Engineer: What surface of the target does this antibody Fv cover? The target is a DUF4387 family protein from Alphaproteobacteria.

Target sequence: MAKLKDVARYVRSKAAGPFWITVDIFFPSRDVYDISRDAAGLATTAIEQALRLDPGSAKRVDVPDLAVIKYAYPRRHAQGGAFERDMHGGQQFVPLLELEI

Starting Fv: VH: QVQLVQSGAEVKKPGSSVKVSCKASGGTLNNYRVNWVRQAPGQGLEWMGGITPIFGMTNYAQKFQGRVTITADKSTSTAYMELSSLRSEDTAVYYCARDLSSFDYGPNAMGVWGQGTTVTVSS VL: QSVLTQPPSASGTPGQRVTISCSGSSSNIGKQDVNWYQQLPGTAPKLLIYDNDERPSGVPDRFSGSKSGTSASLAISGLQSEDEADYYCAAIDLDRPAWVFGGGIKLTVL

Structure prediction before any mutation:
């Protein structure tokens, strides 16, 4: 098993309008994407657990031609703390870096 | 140049439902937010909800929660809004509007509008 | 009624500069960008300004927007007869959450 930070070329997150956050996982090649895409750690449920999301709240879309997996989930409206300071959603991906896949 | 073409005018009785379609031509809806906005005669604009078709993600204004269903068909780039339990106060022009930019990039702005669909609810 | 407050009407003469106001709260305009829509009689709304002060392609530079605190303004310089329309401000309200609009302002060109 390998950590996502060691397999992915790039991982990012950002706000997608006022209602959603997106997380993108860019793989270094189509071949690495093809090997990785079915990993248990990349299942939507595993991503939900790693990000502490409500079960069933995230959606996954694959973009194989770009070697990318995209996830979208509802933006939290909770007050205070690190999440409110991350208005653009740029830090939401950080818990995924240590995720084993 | 994307255009949004909506289904034709409808006359409905109270208690029934209406389903309005919104088809993109010359472009796609799939990776854009699509909003539904209505305007009662002589009144202002009212947001009802929207969908991002690629993810199937929907948001509804609280006023319409439970009466409105917004769906999309990615293969035809068509969005739908269904409003149930119609009342005379639901008489309005119903617009679909696509955002200017894709879902996870650029501004949140309704840049492309359909021509509108008049729904008349009368007994 | 409307979440954002606009005066119901405004007027001007050709060539004048007019300013159209929009008032909100900390849950909307105070934290979210403002868009402006123009609606000519019998037509669908048209995006006029987004992100407070940006113009889409095809909108003349005599239209300008600004935002201060919980209020926003649309300015129209060099007023023309075709500017006679209804104007709506809009923003996301974080507490609903929802798009919210002003009640619309009818601009008459005399």
């Amino acid at each position: 098993m390998a950590k996502l930070k060691d397999v992915a070329r790039y991982v990012r997150s950002k706000a997608a309008g006022p209602f959603w956050i997106t997380v993108d996982i860019f793989f270094p090649s189509r071949d690495v994407y093809d090997i990785s895409r079915d990993a248990a750690g990349l299942a939507t449920t595993a991503i939900e657990q790693a990000l502490r999301l409500d079960p069933g709240s995230a959606k996954r879309v694959d973009v194989p031609d770009l070697a990318v997996i995209k996830y979208a989930y509802p933006r939290r409206h909770a007050q205070g703390g690190a999440f409110e300071r991350d208005m653009h959603g740029g830090q939401q991906f950080v818990p995924l870096l240590e995720l084993e896949i | 140049q994307v255009q949004l073409v909506q289904s034709g005018a409808e006359v409905k009785k109270p208690g029934s439902s209406v389903k309005v379609s919104c088809k993109a031509s010359g472009g796609t809806l799939n990776n854009y937010r699509v909003n539904w906005v209505r305007q009662a005669p002589g009144q202002g604009l009212e947001w009802m909800g929207g969908i991002t078709p690629i993810f199937g993600m929907t948001n509804y204004a609280q006023k319409f929660q439970g009466r409105v269903t917004i769906t999309a068909d990615k293969s035809t780039s068509t969005a739908y809004m269904e409003l149930s339990s119609l009342r005379s106060e639901d008489t309005a022009v119903y617009y679909c509007a696509r955002d200017l930019s894709s879902f996870d990039y650029g501004p949140n702005a309704m840049g492309v509008w359909g021509q509108g669909t008049t729904v008349t609810v009368s007994s | 009624q409307s979440v954002l407050t606009q005066p119901p009407s405004a007027s001007g003469t050709p060539g004048q500069r007019v300013t159209i106001s929009c008032s909100g709260s900390s849950s909307n305009i105070g934290k979210q960008d403002v868009n402006w829509y123009q609606q000519l009689p019998g037509t669908a709304p048209k995006l006029l300004i987004y992100d407070n002060d940006e113009r889409p392609s095809g909108v003349p530079d005599r239209f300008s927007g600004s935002k201060s605190g919980t209020s926003a303004s649309l300015a129209i310089s060099g007023l023309q007869s075709e500017d006679e329309a209804d104007y709506y401000c809009a923003a996301i309200d974080l507490d609903r959450p929802a798009w919210v609009f002003g009640g619309g302002i009818k601009l008459t060109v005399l």

Analyst: It covers several strands and an adjoining loop, where aromatic and small hydrophobic side chains lie among lysines. All structures and binding effects here are computed predictions, not measurements. Numbering runs sequentially along each chain.

Engineer: In the first step, what does arginine in place of heavy-chain Asp104, in CDR-H3, do to affinity?

Analyst: It lowers predicted affinity. The aspartate forms a salt bridge with target Lys70 and a backbone hydrogen bond to Lys14, though it also lies near Asp24. Arginine yields no reliable pose, but repulsion from those lysines is plausible. The starting design remains our baseline, the best so far.

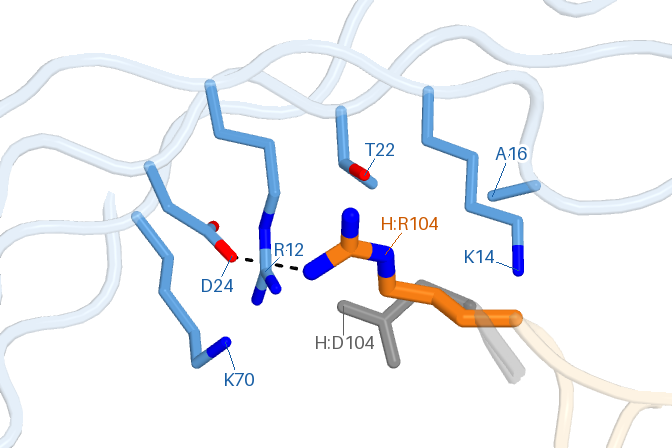
Arginine (orange) in place of heavy-chain Asp104 (gray), with target Lys14, Asp24 and Lys70 (blue). Here and below, any dashes link polar atoms that lie close in one sampled model; the description keeps to bonds found in a majority of the models.

Engineer: What's the likely effect of valine in place of heavy-chain Met57, in CDR-H2?

Analyst: Likely no real change. Methionine rests against target Trp20 and Ala72, and valine against Trp20 and Lys59, apparently an even trade. Methionine stays.

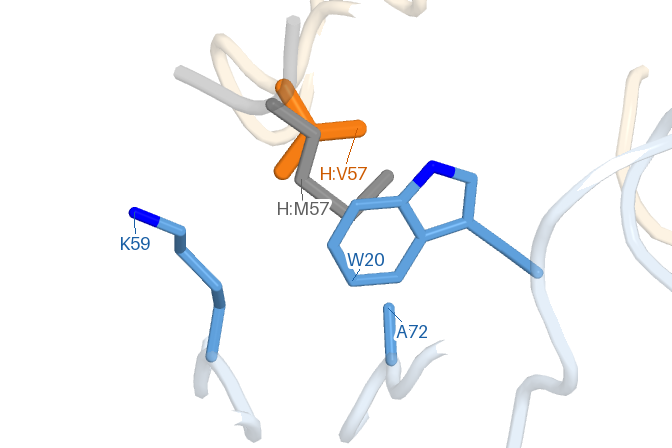
Valine in place of heavy-chain Met57, with target Trp20, Lys59 and Ala72.

Engineer: Is glutamine in place of heavy-chain Phe55, also in CDR-H2, better, worse or the same as the baseline?

Analyst: Predicted to be worse. The ring lies against target Lys59, Val61 and Ala72. Glutamine cannot be placed with confidence; its polar amide probably suits this largely nonpolar patch poorly.

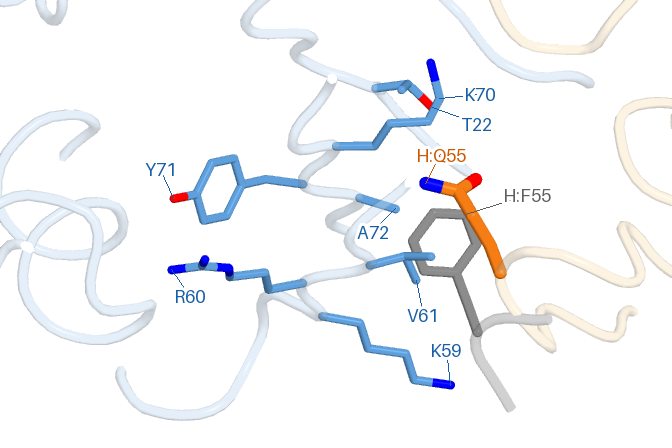
Glutamine in place of heavy-chain Phe55, with target Lys59, Val61 and Ala72.

Engineer: What is the expected affinity change for tyrosine in place of heavy-chain Phe103, in CDR-H3?

Analyst: A predicted increase, making this the baseline. Phenylalanine contacts target Ala16 and Thr22. Tyrosine keeps Ala16 and adds a backbone-to-backbone hydrogen bond with Gly17. That bond doesn't use the hydroxyl, so the benefit may come from how the loop settles. Heavy-chain Phe55 also gains target Thr22 and Lys70, while heavy-chain Asp104 loses its salt bridge.

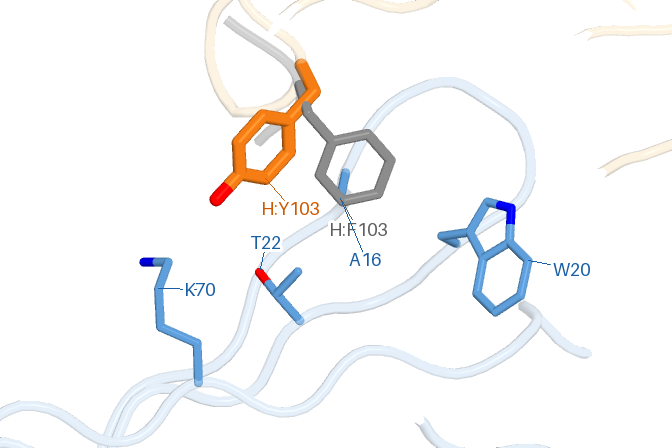
Tyrosine in place of heavy-chain Phe103, with target Ala16, Trp20 and Thr22.

Engineer: What does tyrosine in place of heavy-chain Phe55 do to affinity?

Analyst: It lowers modelled affinity. Phenylalanine now sits among target Thr22, Val61, Lys70 and Ala72. Tyrosine gives no trustworthy pose, so I can only infer that this patch has little room for a polar group.

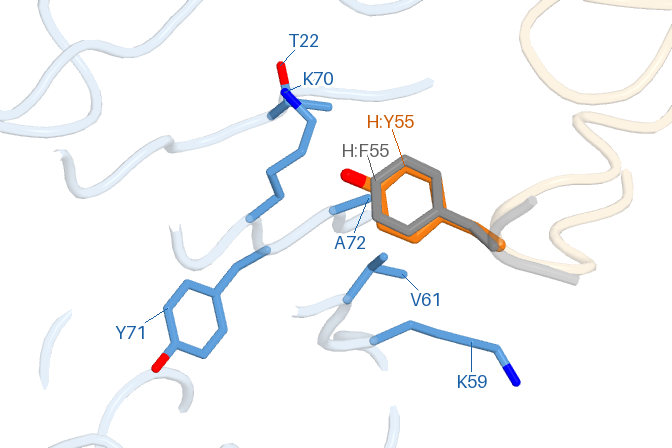
Tyrosine in place of heavy-chain Phe55, with target Thr22, Val61 and Lys70.

Engineer: What's the likely effect of glutamate in place of heavy-chain Asp104?

Analyst: Likely no real change. Glutamate keeps the backbone bond to target Lys14 and restores the Lys70 salt bridge, but approaches negatively charged Asp24. Heavy-chain Tyr103 also loses its bond to target Gly17. These effects may cancel, and aspartate stays.

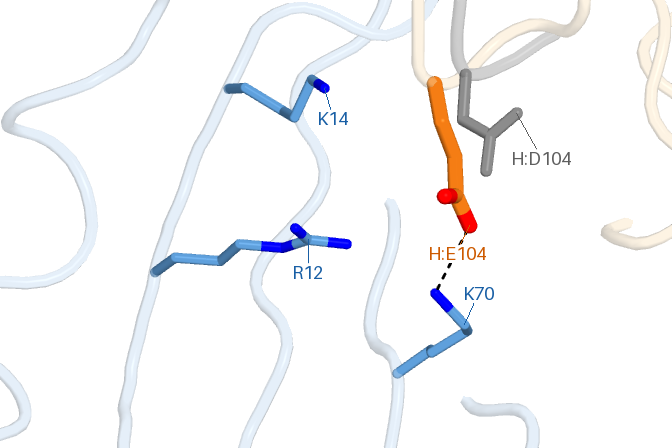
Glutamate in place of heavy-chain Asp104, with target Arg12, Lys14 and Lys70.

Engineer: Is valine in place of heavy-chain Arg33, in CDR-H1, better, worse or the same?

Analyst: Better, by prediction, and it carries forward. Arginine touches target Gly17, whereas valine meets Ala16 in a shifted pose with rearranged hydrogen bonds. A compact hydrophobic group probably suits these small residues better than a long, charged one.

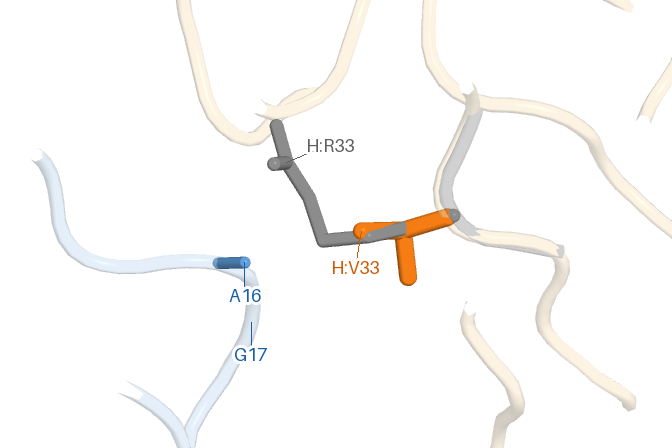
Valine in place of heavy-chain Arg33, with target Ala16 and Gly17 and the old binder overlaid on the new pose.

Engineer: What affinity change is expected for leucine in place of heavy-chain Thr52, in CDR-H2, together with methionine in place of heavy-chain Asn108, in CDR-H3?

Analyst: A computed increase, and both join the baseline. Threonine has no consistent contact, while leucine reaches target Trp20. Asparagine hydrogen-bonds to target Lys14 and the backbone of Ala15 and Gly17; methionine instead lies against Gly17 and Pro18. The pose moves, bringing heavy-chain Val33 onto target Trp20. Broader hydrophobic contact may explain the gain, but neither replacement can be credited alone.

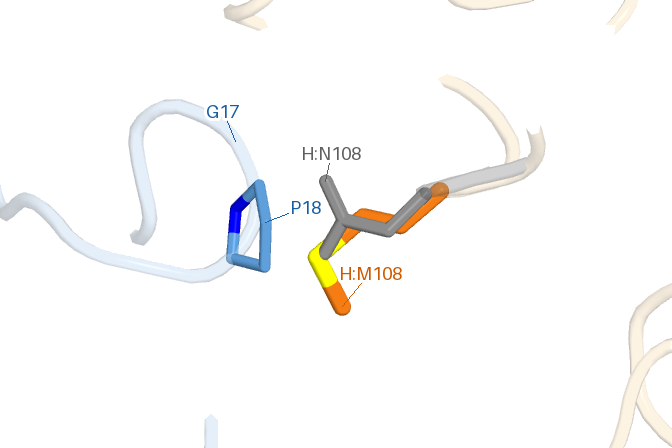
Methionine in place of heavy-chain Asn108, with target Gly17 and Pro18 and the old binder overlaid on the new pose.

Engineer: What does tyrosine in place of heavy-chain Met57 do to affinity?

Analyst: It lowers predicted affinity sharply. Methionine now spans target Trp20, Lys59, Ala72, Tyr73 and Pro74. Tyrosine loses Pro74 but keeps the rest and hydrogen-bonds to the Ser57 backbone. These contacts don't explain so large a loss, though a bulky, rigid ring may fit awkwardly.

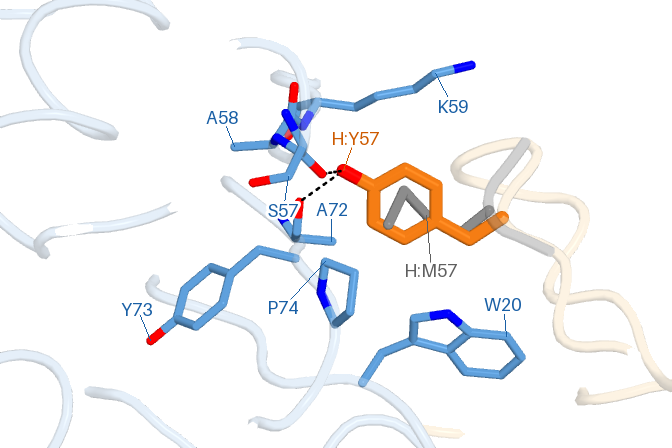
Tyrosine in place of heavy-chain Met57, with target Trp20, Ser57 and Pro74.

Engineer: What's the likely effect of methionine in place of light-chain Trp99, in CDR-L3?

Analyst: Likely a loss in binding. Tryptophan presses against target Phe19, which methionine only grazes. The broad indole presumably covers that ring better than a slender chain can.

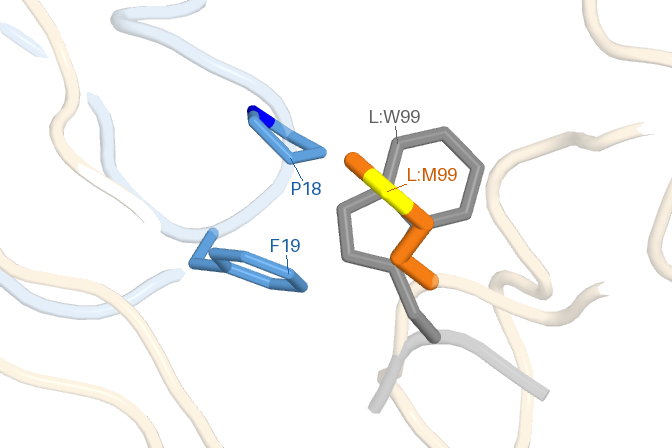
Methionine in place of light-chain Trp99, with target Pro18 and Phe19.

Engineer: On this baseline, is phenylalanine in place of heavy-chain Tyr103 better, worse or the same?

Analyst: Predicted to be worse. Both rings contact target Ala16 and Thr22, but tyrosine's backbone bond with Gly17, present again in this baseline, gives way to one with Lys14. The preference for tyrosine thus survives the changes in pose.

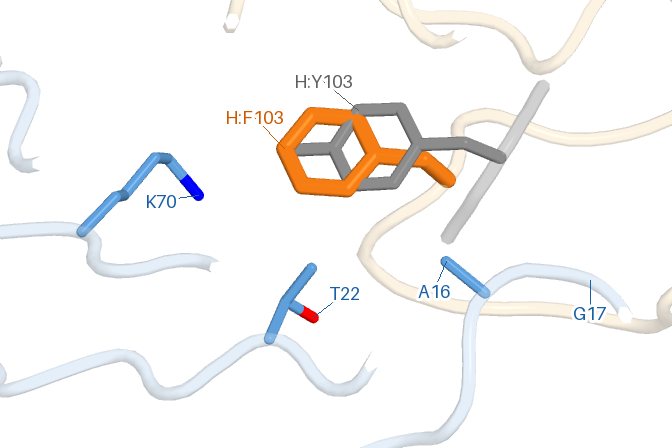
Phenylalanine in place of heavy-chain Tyr103, with target Ala16, Gly17 and Thr22.

Engineer: What is the expected affinity change for alanine in place of heavy-chain Asp104?

Analyst: A predicted decrease. The backbone hydrogen bond moves from target Lys14 to Arg12, which alone explains little. With glutamate tolerated and arginine disfavored, negative charge probably helps near these basic residues even without a salt bridge.

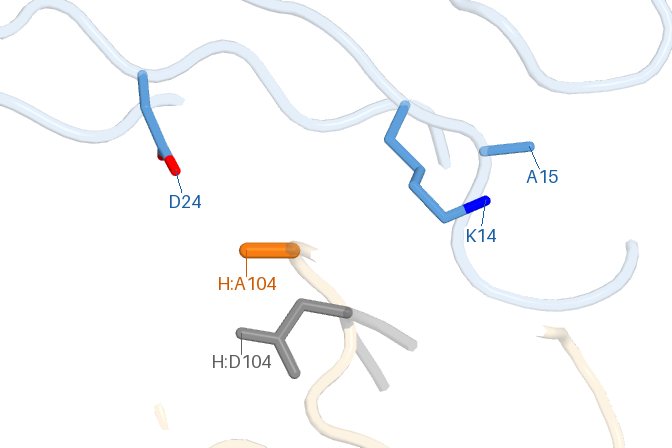
Alanine in place of heavy-chain Asp104, with target Lys14, Ala15 and Asp24.

Engineer: What does threonine in place of heavy-chain Met57, plus isoleucine in place of light-chain Leu94 in CDR-L3, do to affinity?

Analyst: Nothing meaningful; modelled affinity holds steady. Threonine keeps target Trp20 and Lys59 but gives up Ala72, Tyr73 and Pro74. Leucine's backbone bond to target His77 disappears, and isoleucine finds no lasting contact. Neither replacement is kept.

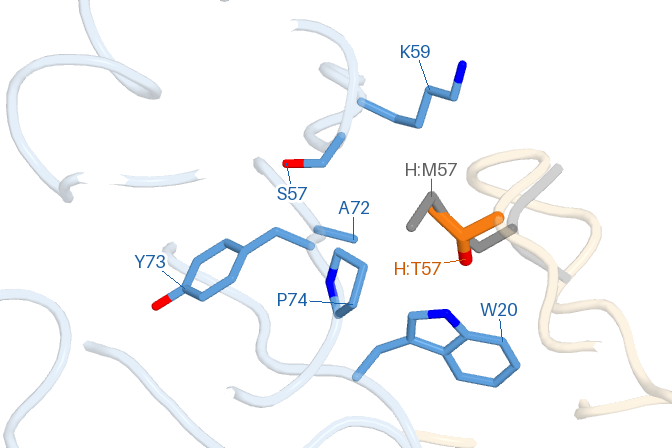
Threonine in place of heavy-chain Met57 in the paired variant, with target Trp20, Lys59 and Pro74.

Engineer: What's the likely effect of threonine in place of heavy-chain Met57 alone?

Analyst: Likely no real change, so methionine stays. Contact again narrows to target Trp20 and Lys59, suggesting that methionine's extra reach adds little. The previous step's isoleucine therefore looks roughly neutral too.

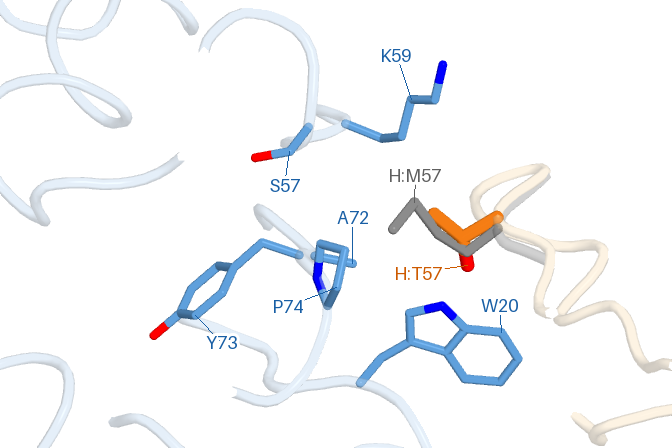
Threonine in place of heavy-chain Met57, with target Trp20, Lys59 and Pro74.

Engineer: Is glutamate in place of light-chain Leu94 better, worse or the same as the baseline?

Analyst: Better in the predictions, and it is kept. Leucine's backbone bonds to target His77, while glutamate only brushes that residue. Light-chain Pro97 gains contact with target Phe19. The contacts don't clearly explain the improvement, though a polar side chain may suit this edge of the interface.

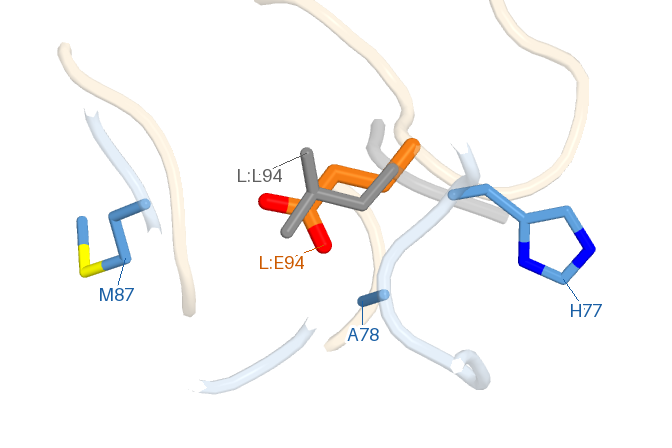
Glutamate in place of light-chain Leu94, with target His77, Ala78 and Met87.

Engineer: What affinity change is expected for valine in place of light-chain Ile92, in CDR-L3?

Analyst: None to speak of is predicted. Isoleucine touches target Pro18 and Phe19, while the shorter valine keeps only Pro18, which seems sufficient. Isoleucine stays.

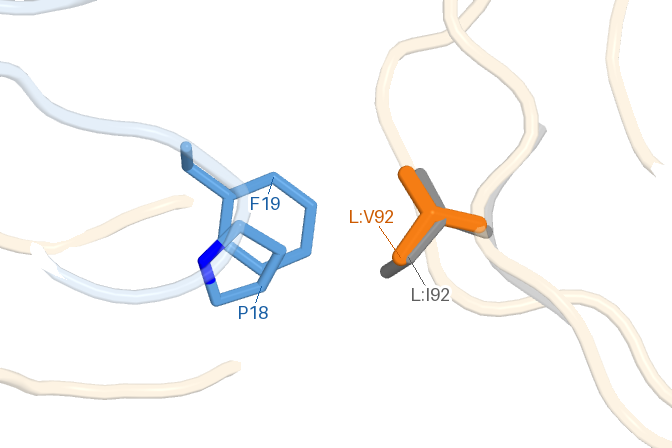
Valine in place of light-chain Ile92, with target Pro18 and Phe19.

Engineer: What does glycine in place of both heavy-chain Tyr103 and light-chain Asp95, the latter in CDR-L3, do to affinity?

Analyst: It lowers computed affinity. Tyrosine's contact with target Ala16 and its bond with Gly17 vanish, as does aspartate's faint touch on His77. Neither glycine holds a contact, and both may loosen their loops. The tyrosine is the likelier loss, but this step doesn't separate them.

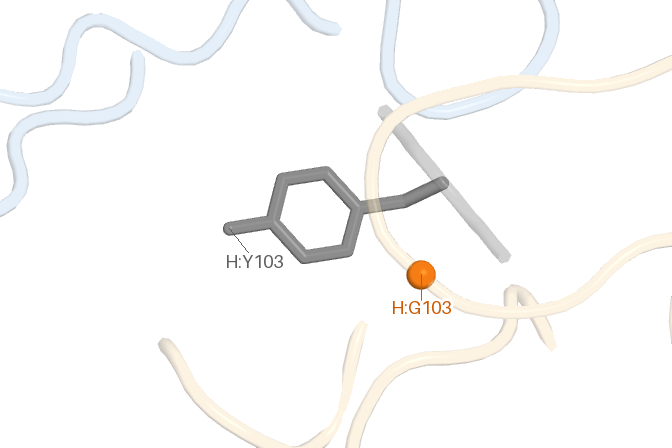
Glycine in place of heavy-chain Tyr103, with the old binder overlaid on the new pose and no target residue near enough to draw.

Engineer: What's the likely effect of isoleucine in place of heavy-chain Asn59, in CDR-H2?

Analyst: Likely no real change. Both touch target Phe19, and isoleucine adds Trp20, perhaps redundantly, since other side chains already cover that ring. Asparagine stays.

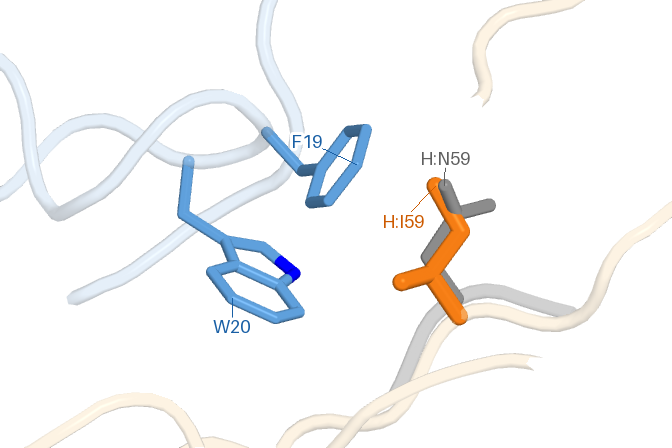
Isoleucine in place of heavy-chain Asn59, with target Phe19 and Trp20.

Engineer: Which design comes out best overall?

Analyst: The one carrying heavy-chain Val33, Leu52, Tyr103 and Met108 with light-chain Glu94. It is predicted to bind far better than the start, and its interface is modelled with confidence.

Final Fv: VH: QVQLVQSGAEVKKPGSSVKVSCKASGGTLNNYVVNWVRQAPGQGLEWMGGILPIFGMTNYAQKFQGRVTITADKSTSTAYMELSSLRSEDTAVYYCARDLSSYDYGPMAMGVWGQGTTVTVSS VL: QSVLTQPPSASGTPGQRVTISCSGSSSNIGKQDVNWYQQLPGTAPKLLIYDNDERPSGVPDRFSGSKSGTSASLAISGLQSEDEADYYCAAIDEDRPAWVFGGGIKLTVL

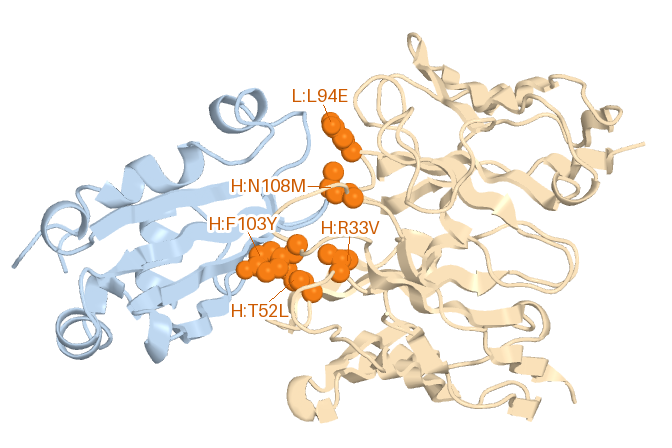
The final complex, with the target pale blue, the binder pale orange and side chains that differ from the start as orange spheres.

Engineer: So what does this target want from a binder?

Analyst: The predictions favor hydrophobic cover from target Ala16 through Trp20. Heavy-chain Val33 and Leu52 meet target Trp20, and heavy-chain Met108 covers target Gly17 and Pro18, although the leucine and methionine are only assessed together. Target Phe19 is held by light-chain Ile92, Pro97 and Trp99 and by heavy-chain framework Trp47.

On the heavy chain, they also favor phenylalanine at 55 against the strands, tyrosine at 103 and an acid at 104. Glutamate is preferred at light-chain 94. There is latitude for valine or threonine at heavy-chain 57, isoleucine at heavy-chain 59 and valine at light-chain 92.

They argue against polar groups at heavy-chain 55, phenylalanine at 103, arginine or alanine at 104, and especially tyrosine at 57, as well as trading light-chain Trp99 for methionine.